Editing a nanobody against a KTSC domain-containing protein

The target is a KTSC domain-containing protein from Alteribacter.

Target sequence: MLNQPVKQTYYKVHKVTNSIEQKTVEHERTLTMDQNEIQTAHRSFKFKDVFDISYRPLQEEEGLLYLHTSKGVYSYMVKDDPAPFIDAFKKLDRQES

Starting nanobody, numbered sequentially along the chain: QVQLVESGGGLVQPGGSLRLSCAASRSFDSNIIMGWYRQAPGKERESVASHIPDMPPVYADSVKGRFTISRDNAKNTVYLQMNSLKPEDTAVYYCTTRDVLIGGYSWGQGTQVTVSS

Structure prediction before any mutation:
Amino acid sequence: MLNQPVKQTYYKVHKVTNSIEQKTVEHERTLTMDQNEIQTAHRSFKFKDVFDISYRPLQEEEGLLYLHTSKGVYSYMVKDDPAPFIDAFKKLDRQES
Amino acid sequence: QVQLVESGGGLVQPGGSLRLSCAASRSFDSNIIMGWYRQAPGKERESVASHIPDMPPVYADSVKGRFTISRDNAKNTVYLQMNSLKPEDTAVYYCTTRDVLIGGYSWGQGTQVTVSS
């Protein structure tokens, strides 16, 4: 059991277009996990519906965190080490299965 | 704006095989997750298989070892090889795409797979 929810910072990327140029904008968001669910800014996954969490490094301090769920694979850009979040998931998954 | 067309569904006996195809109208950037979902009558739509850039494919537990997802970039096509089919695999199968950074789903119209004796 977790004493407090575990958090992972991620960045939502979108493109902003004006009359002449296109820019990429990033907004800081948070994934929050407890024994019941994993929440994002825009959706919630029941913990039992998340089968695995994996990580693909891109460059130095950036990478993609993947949630493998019954509703598909969801990707989140992260800029810090997601190992604590992934390890917490694996600990809870062993207890809940 | 990508259009997806599934094909290869049909009626097959238990233990049989089918290969589903999903043709995309345009080539993709390398940052696209391709996936197969299915929906049986009265059930929620569920993920079956996902092809993730530079990562091993992901499968639902119910299909591991029986289904294989693959991608042919030259043909802009993703495939689902379905072996050892069971009646519980009966569903409409949908192909999807999603960008790993910005999201945005495209869906096909679906192809019916029926596994019955």

Every structure and binding outcome here is a computer prediction, not a measurement.

1. The starting nanobody is our template, the best design so far. Its S30, in CDR1, has no steady contact with the target. Does S30->I sacrifice binding strength? Prediction: No, strength is about the same. I30 only grazes target R56, while binder M55 gains packing on target Y66 and binder L101 loses it on target M77. These shifts seem to add up to little, and the template keeps S30.

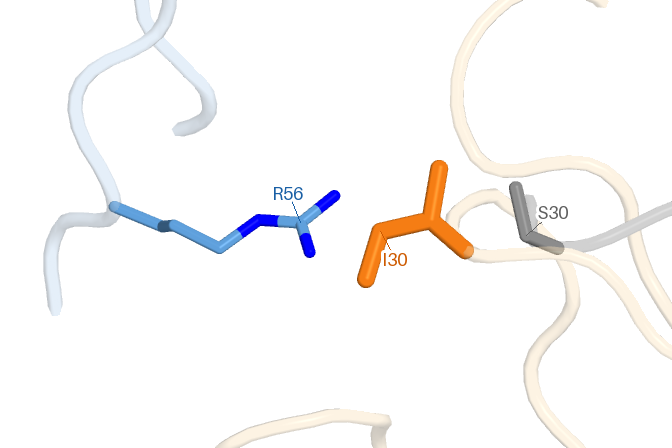
S30->I beside target R56, with the old side chain gray, the new one orange and target residues blue. In every panel, a dashed line is a polar contact in that particular model; the description keeps to bonds found in a majority of the models.

2. Binder D54, in CDR2, lies against target R56 and forms a salt bridge with it. Is D54->A beneficial, detrimental or neutral? Prediction: Neutral. A54 hardly reaches R56, and binder I33 loses contact with target V73. The salt bridge appears dispensable, perhaps because water competes well for both charges. With nothing gained, D54 stays.

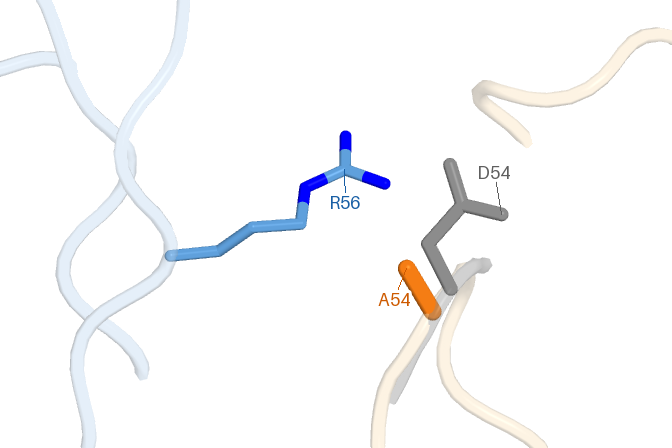
D54->A, shown with target R56.

3. In CDR3, binder R98 hydrogen-bonds to the backbone of target V73 and rests on target Y74. How would you describe the impact of R98->E on binding? Prediction: Negative, most likely. The mutant finds no reliable binding position, so we cannot read its contacts. A carboxylate may be poorly suited to a spot beside backbone carbonyls and a greasy valine. The template is unchanged.

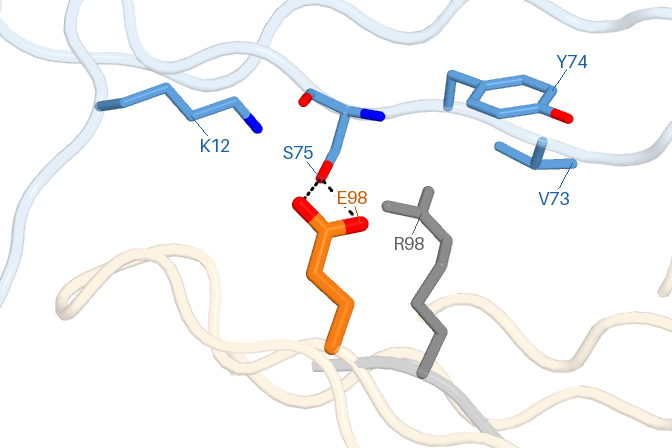
R98->E, shown with target K12, V73, Y74 and S75.

4. Binder V100, also in CDR3, presses on target L64, and its backbone hydrogen-bonds to target S75. What does V100->M do to affinity? Prediction: Lowers it. No convincing arrangement of the complex emerges. Methionine is hydrophobic too, so the trouble may be its length and flexibility where a compact side chain fits. We keep V100.

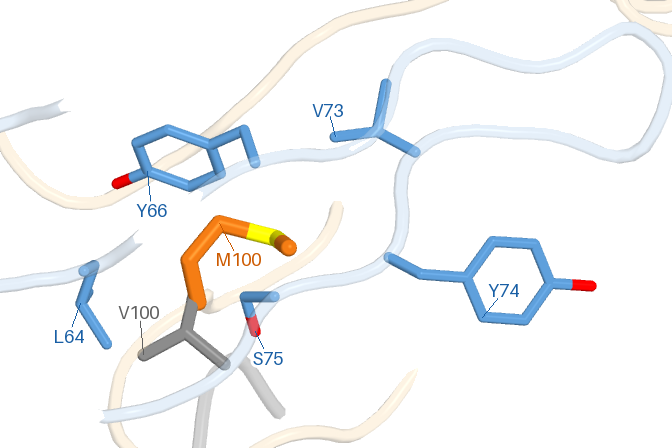
V100->M, shown with target L64, Y66, V73, Y74 and S75.

5. Return to binder R98, with its hydrogen bond to the target's V73 backbone and its contact with Y74. Does R98->L affect how the nanobody binds? Prediction: It seems to: binding improves. L98 packs directly on V73, and the interface resettles. Binder I52 moves from target Y66 and V73 to H68, binder M55 meets Y66, binder S30 hydrogen-bonds to target R56, and binder L101 leaves target M77. Since leucine beats arginine and glutamate does worse, this spot probably prefers a nonpolar partner. This mutant becomes the template.

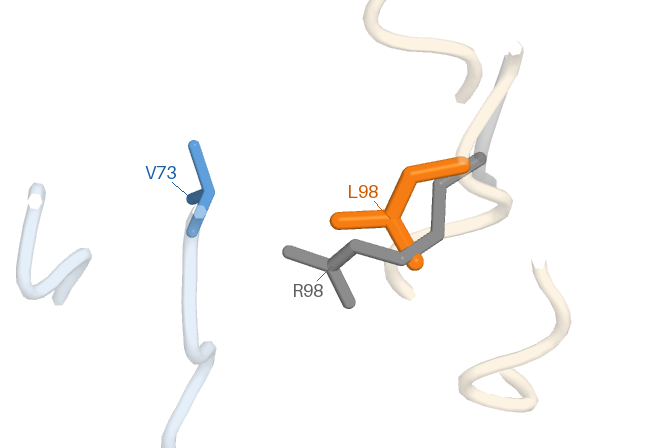
R98->L beside target V73, with the earlier binder superimposed on the new pose.

6. Binder M55, in CDR2, now rests on the ring of target Y66. Does M55->W cost binding strength? Prediction: Yes, strength is sacrificed. W55 lies on target S54 instead. Binder V58 gains contact with target D52, but binder I33 loses target V73 and binder V100 loses its backbone bond to target S75. The bulky indole may not fit against Y66, disturbing contacts farther away. M55 stays.

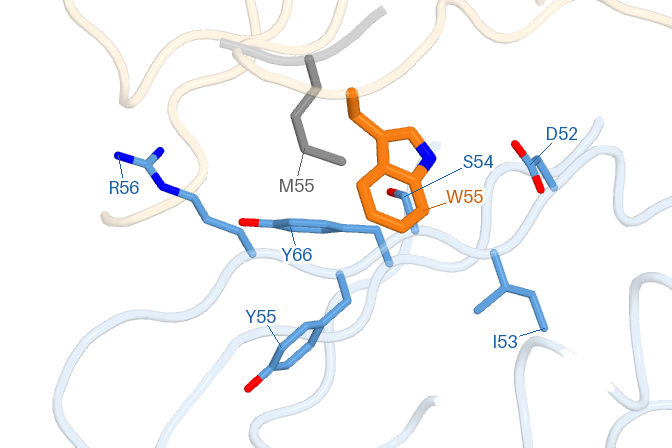
M55->W, shown with target D52, I53, S54, Y55, R56 and Y66.

7. In the current template, binder S30 hydrogen-bonds to target R56 through both its side chain and its backbone. Which label suits S30->I here: beneficial, detrimental or neutral? Prediction: Beneficial. I30 keeps the backbone bond and packs against R56, whose long carbon stem can suit a hydrophobic neighbor. Binder V58 and D61 also gain contacts with target D52 and F51, respectively. The same edit was neutral earlier, so R98->L has probably brought this position within useful reach. The template now carries both edits.

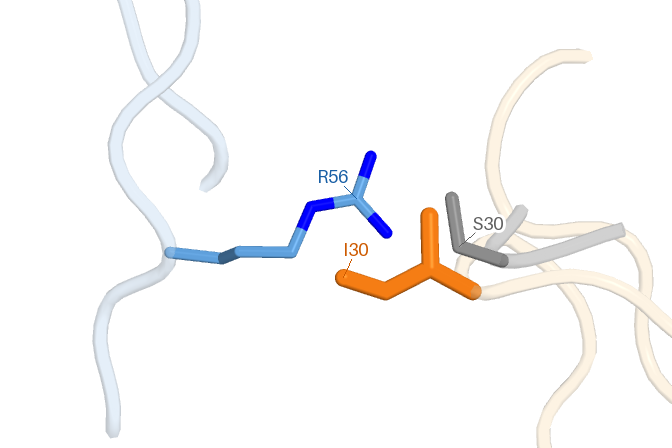
S30->I in the nanobody carrying L98, shown with target R56.

8. Binder P53, in CDR2, makes no lasting contact with the target in this template. How would you describe the impact of P53->S? Prediction: Negative, most likely. S53 makes none either. Binder S50 gains a hydrogen bond to target H68, while binder D61 loses target F51. The contacts explain little, though proline's rigid ring may help hold the loop in shape. We keep P53.

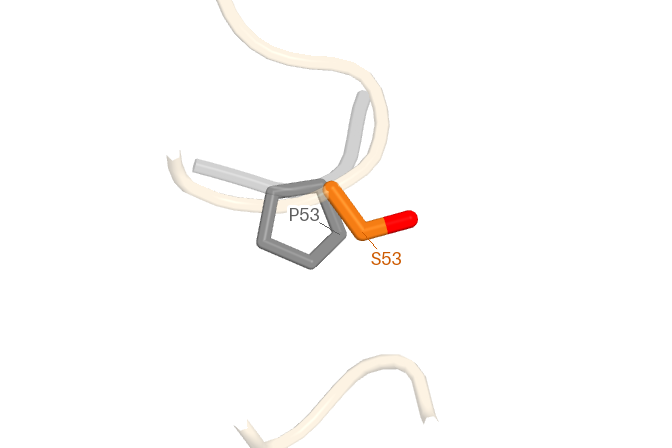
P53->S, with no target residue near enough to draw.

9. Binder V100 now sits against target L64 and Y66 and still has its backbone bond to target S75. What does V100->L do to affinity? Prediction: Lowers it. L100 merely brushes Y66, without the L64 contact or the S75 bond. Binder N31 and I33 lose their holds on target R56 and Y66, despite new hydrogen bonds from binder S50 to target H68 and the binder's P53 backbone to R56. Both methionine and leucine fall short, suggesting that valine's short, beta-branched shape matters. V100 stays.

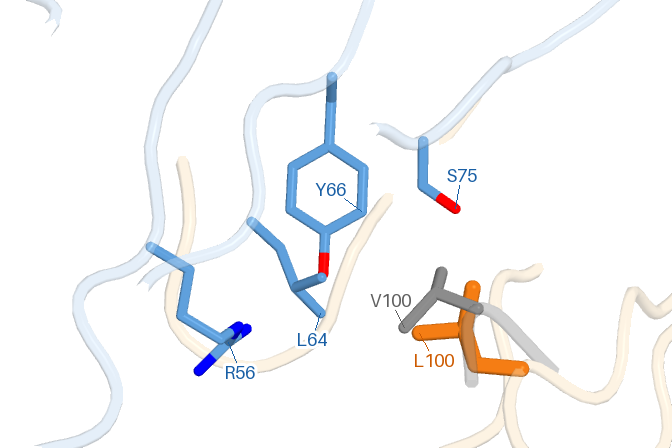
V100->L, shown with target R56, L64, Y66 and S75.

10. In CDR3, binder Y105 hydrogen-bonds to the backbone of target V73. Does Y105->E affect binding? Prediction: It seems to: binding weakens. E105 has no stable contact, binder I30 and N31 lose their hydrogen bonds to target R56, and binder V58 leaves target D52. New bonds from binder Y37 to target K71 and binder P53 to R56 do not compensate. Glutamate probably lacks the reach and the hydrogen-bond donor that tyrosine supplies. The template keeps Y105.

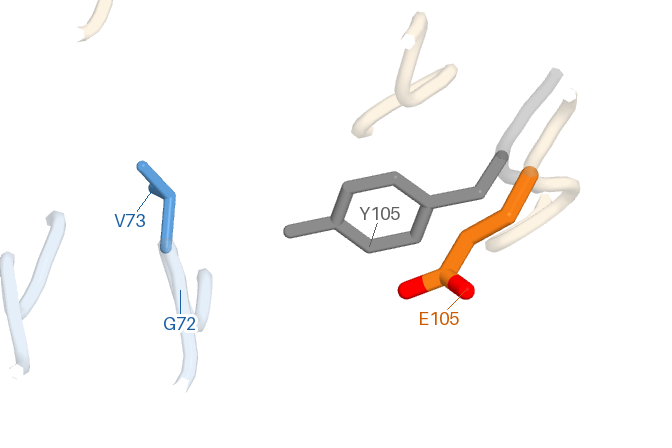
Y105->E, shown with target G72 and V73.

11. Binder L101, in CDR3, only grazes target L64. Does L101->D sacrifice binding strength? Prediction: Yes, and by a large margin. The mutant has no dependable docked position. So light a contact does not explain so large a loss, but a charge may be costly near L64, or leucine may support the loop that presents V100. L101 stays.

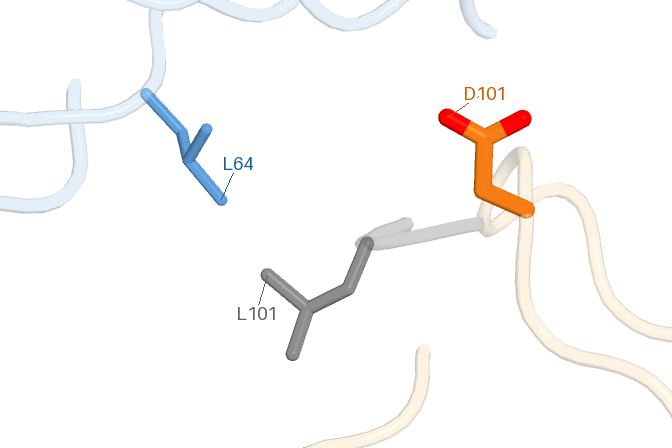
L101->D beside target L64, with the mutant superimposed on the template's pose.

12. Binder I33, in CDR1, leans on target Y66. Would you call I33->L beneficial, detrimental or neutral? Prediction: Detrimental. L33 packs on target V73 instead. Binder N31 loses its bond to target R56 and binder I52 leaves target H68, although binder P53 gains a backbone bond to R56 and binder L101 settles on target L64. The two side chains are isomers, so the position of the branch probably decides the fit against Y66. We keep I33.

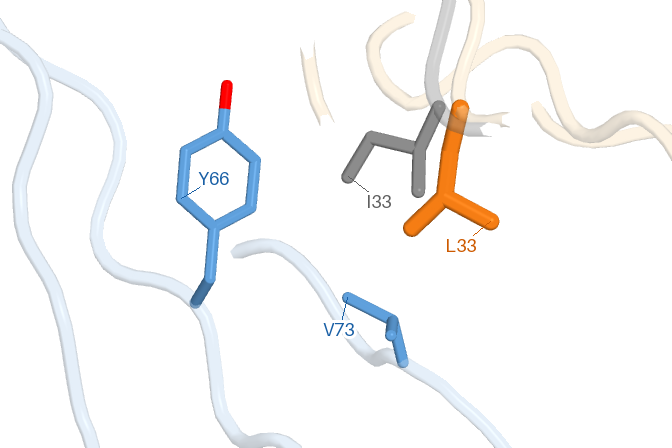
I33->L, shown with target Y66 and V73.

13. Binder M55 now stretches across target S54, Y55, R56 and Y66. How would you describe the impact of M55->L on binding? Prediction: Positive, most likely. L55 keeps only the Y66 contact, so a broader footprint is not necessarily better. The contacts alone do not explain the gain, but leucine is less flexible than methionine and may give up less freedom on meeting the ring. L55 joins I30 and L98 in the template.

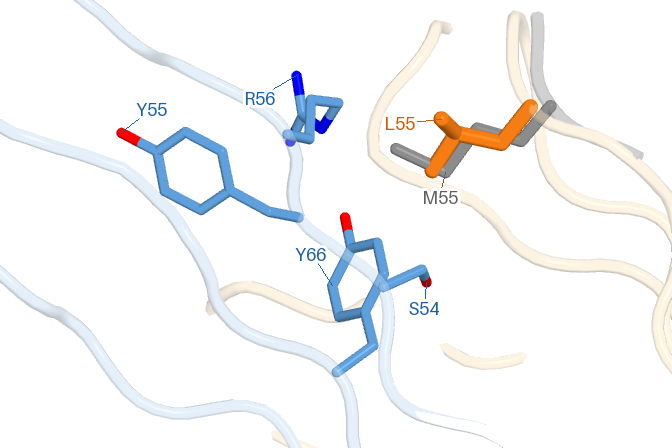
M55->L, shown with target S54, Y55, R56 and Y66.

14. Binder I52, in CDR2, packs against the rings of target Y66 and H68. What does I52->N do to affinity? Prediction: Lowers it sharply. N52 scarcely meets Y66 and no longer packs on H68. Asparagine is similar in size but polar, so it likely makes a poor cover for this aromatic surface. I52 stays.

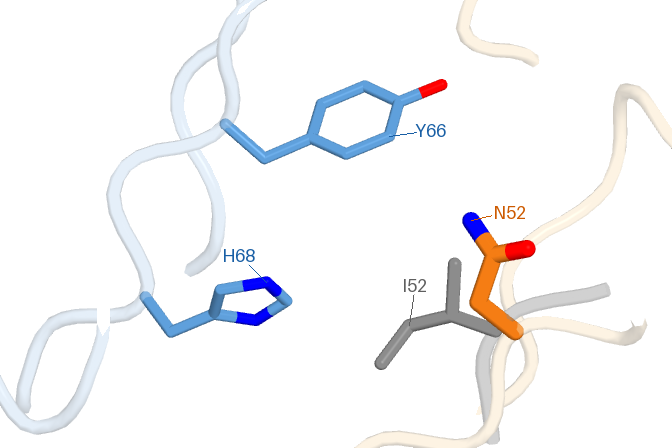
I52->N, shown with target Y66 and H68.

15. Binder L55 rests on target Y66. Does L55->I affect how the nanobody binds? Prediction: It seems to: binding weakens greatly. I55 still packs on Y66, so the contacts do not account for the drop. One possibility is that branching next to the backbone strains CDR2, a constraint that leucine and methionine avoid. The template keeps L55.

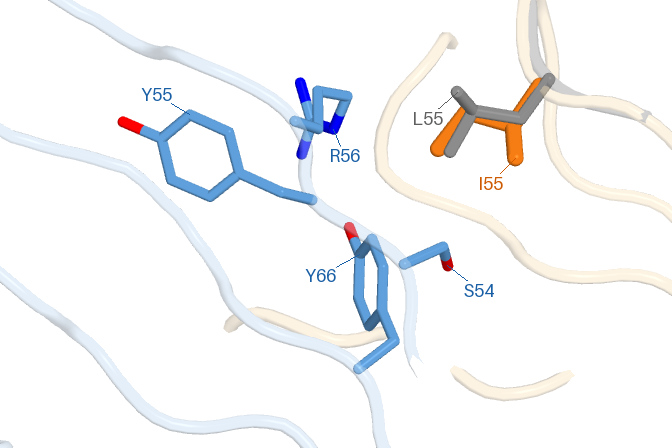
L55->I, shown with target S54, Y55, R56 and Y66.

16. Consider binder L55 again, against the ring of target Y66. Does L55->K cost binding strength? Prediction: Yes, a great deal of strength is lost. No trustworthy binding arrangement appears. Lysine brings a flexible, positively charged chain to a hydrophobic contact, and nearby target R56 may repel it. L55 stays.

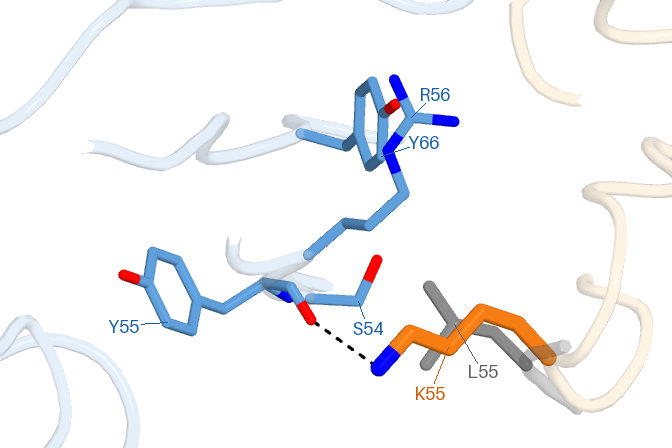
L55->K, shown with target S54, Y55, R56 and Y66.

The best design overall is the template from mutant 13, carrying S30->I, M55->L and R98->L. It is predicted to bind far better than the starting nanobody, with moderate confidence in the modelled interface.

Final sequence: QVQLVESGGGLVQPGGSLRLSCAASRSFDINIIMGWYRQAPGKERESVASHIPDLPPVYADSVKGRFTISRDNAKNTVYLQMNSLKPEDTAVYYCTTLDVLIGGYSWGQGTQVTVSS

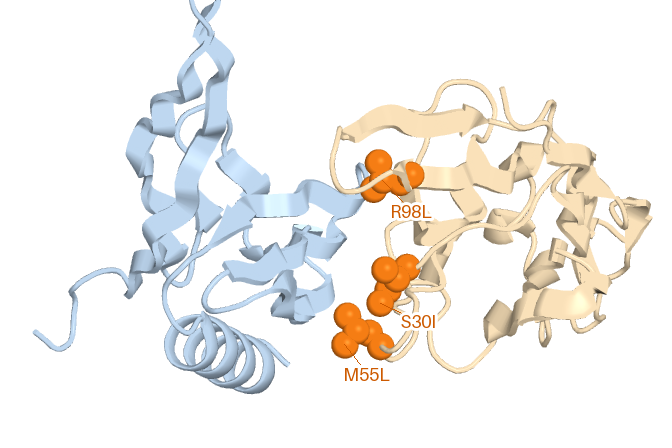
The whole final complex, with the target pale blue, the binder pale orange and the side chains that differ from the start as orange spheres.

What does this target want from a binder? The predictions favor well-fitted aliphatic side chains across its strands. Target Y66 is the hub, covered by binder I33, I52, L55 and V100, with I52 also reaching target H68. Binder L98 covers target V73, and with L98 in place, I30 suits the stem of target R56.

Hydrogen bonds surround this core, from binder N31 to target R56, the binder's V100 backbone to target S75, and binder Y105 to the target's V73 backbone. The framework also contributes, through a salt bridge from binder E44 to target K71 and a backbone bond from binder S47 to target S70, although no mutant tests these.

The predictions favor keeping P53 and L101, despite their minimal contact, and avoiding lysine at binder position 55, asparagine at 52 and acidic residues at 98, 101 and 105. Hydrophobicity alone is not enough. The favored shapes are isoleucine over leucine at 33, leucine over methionine, isoleucine or tryptophan at 55, and valine over leucine or methionine at 100.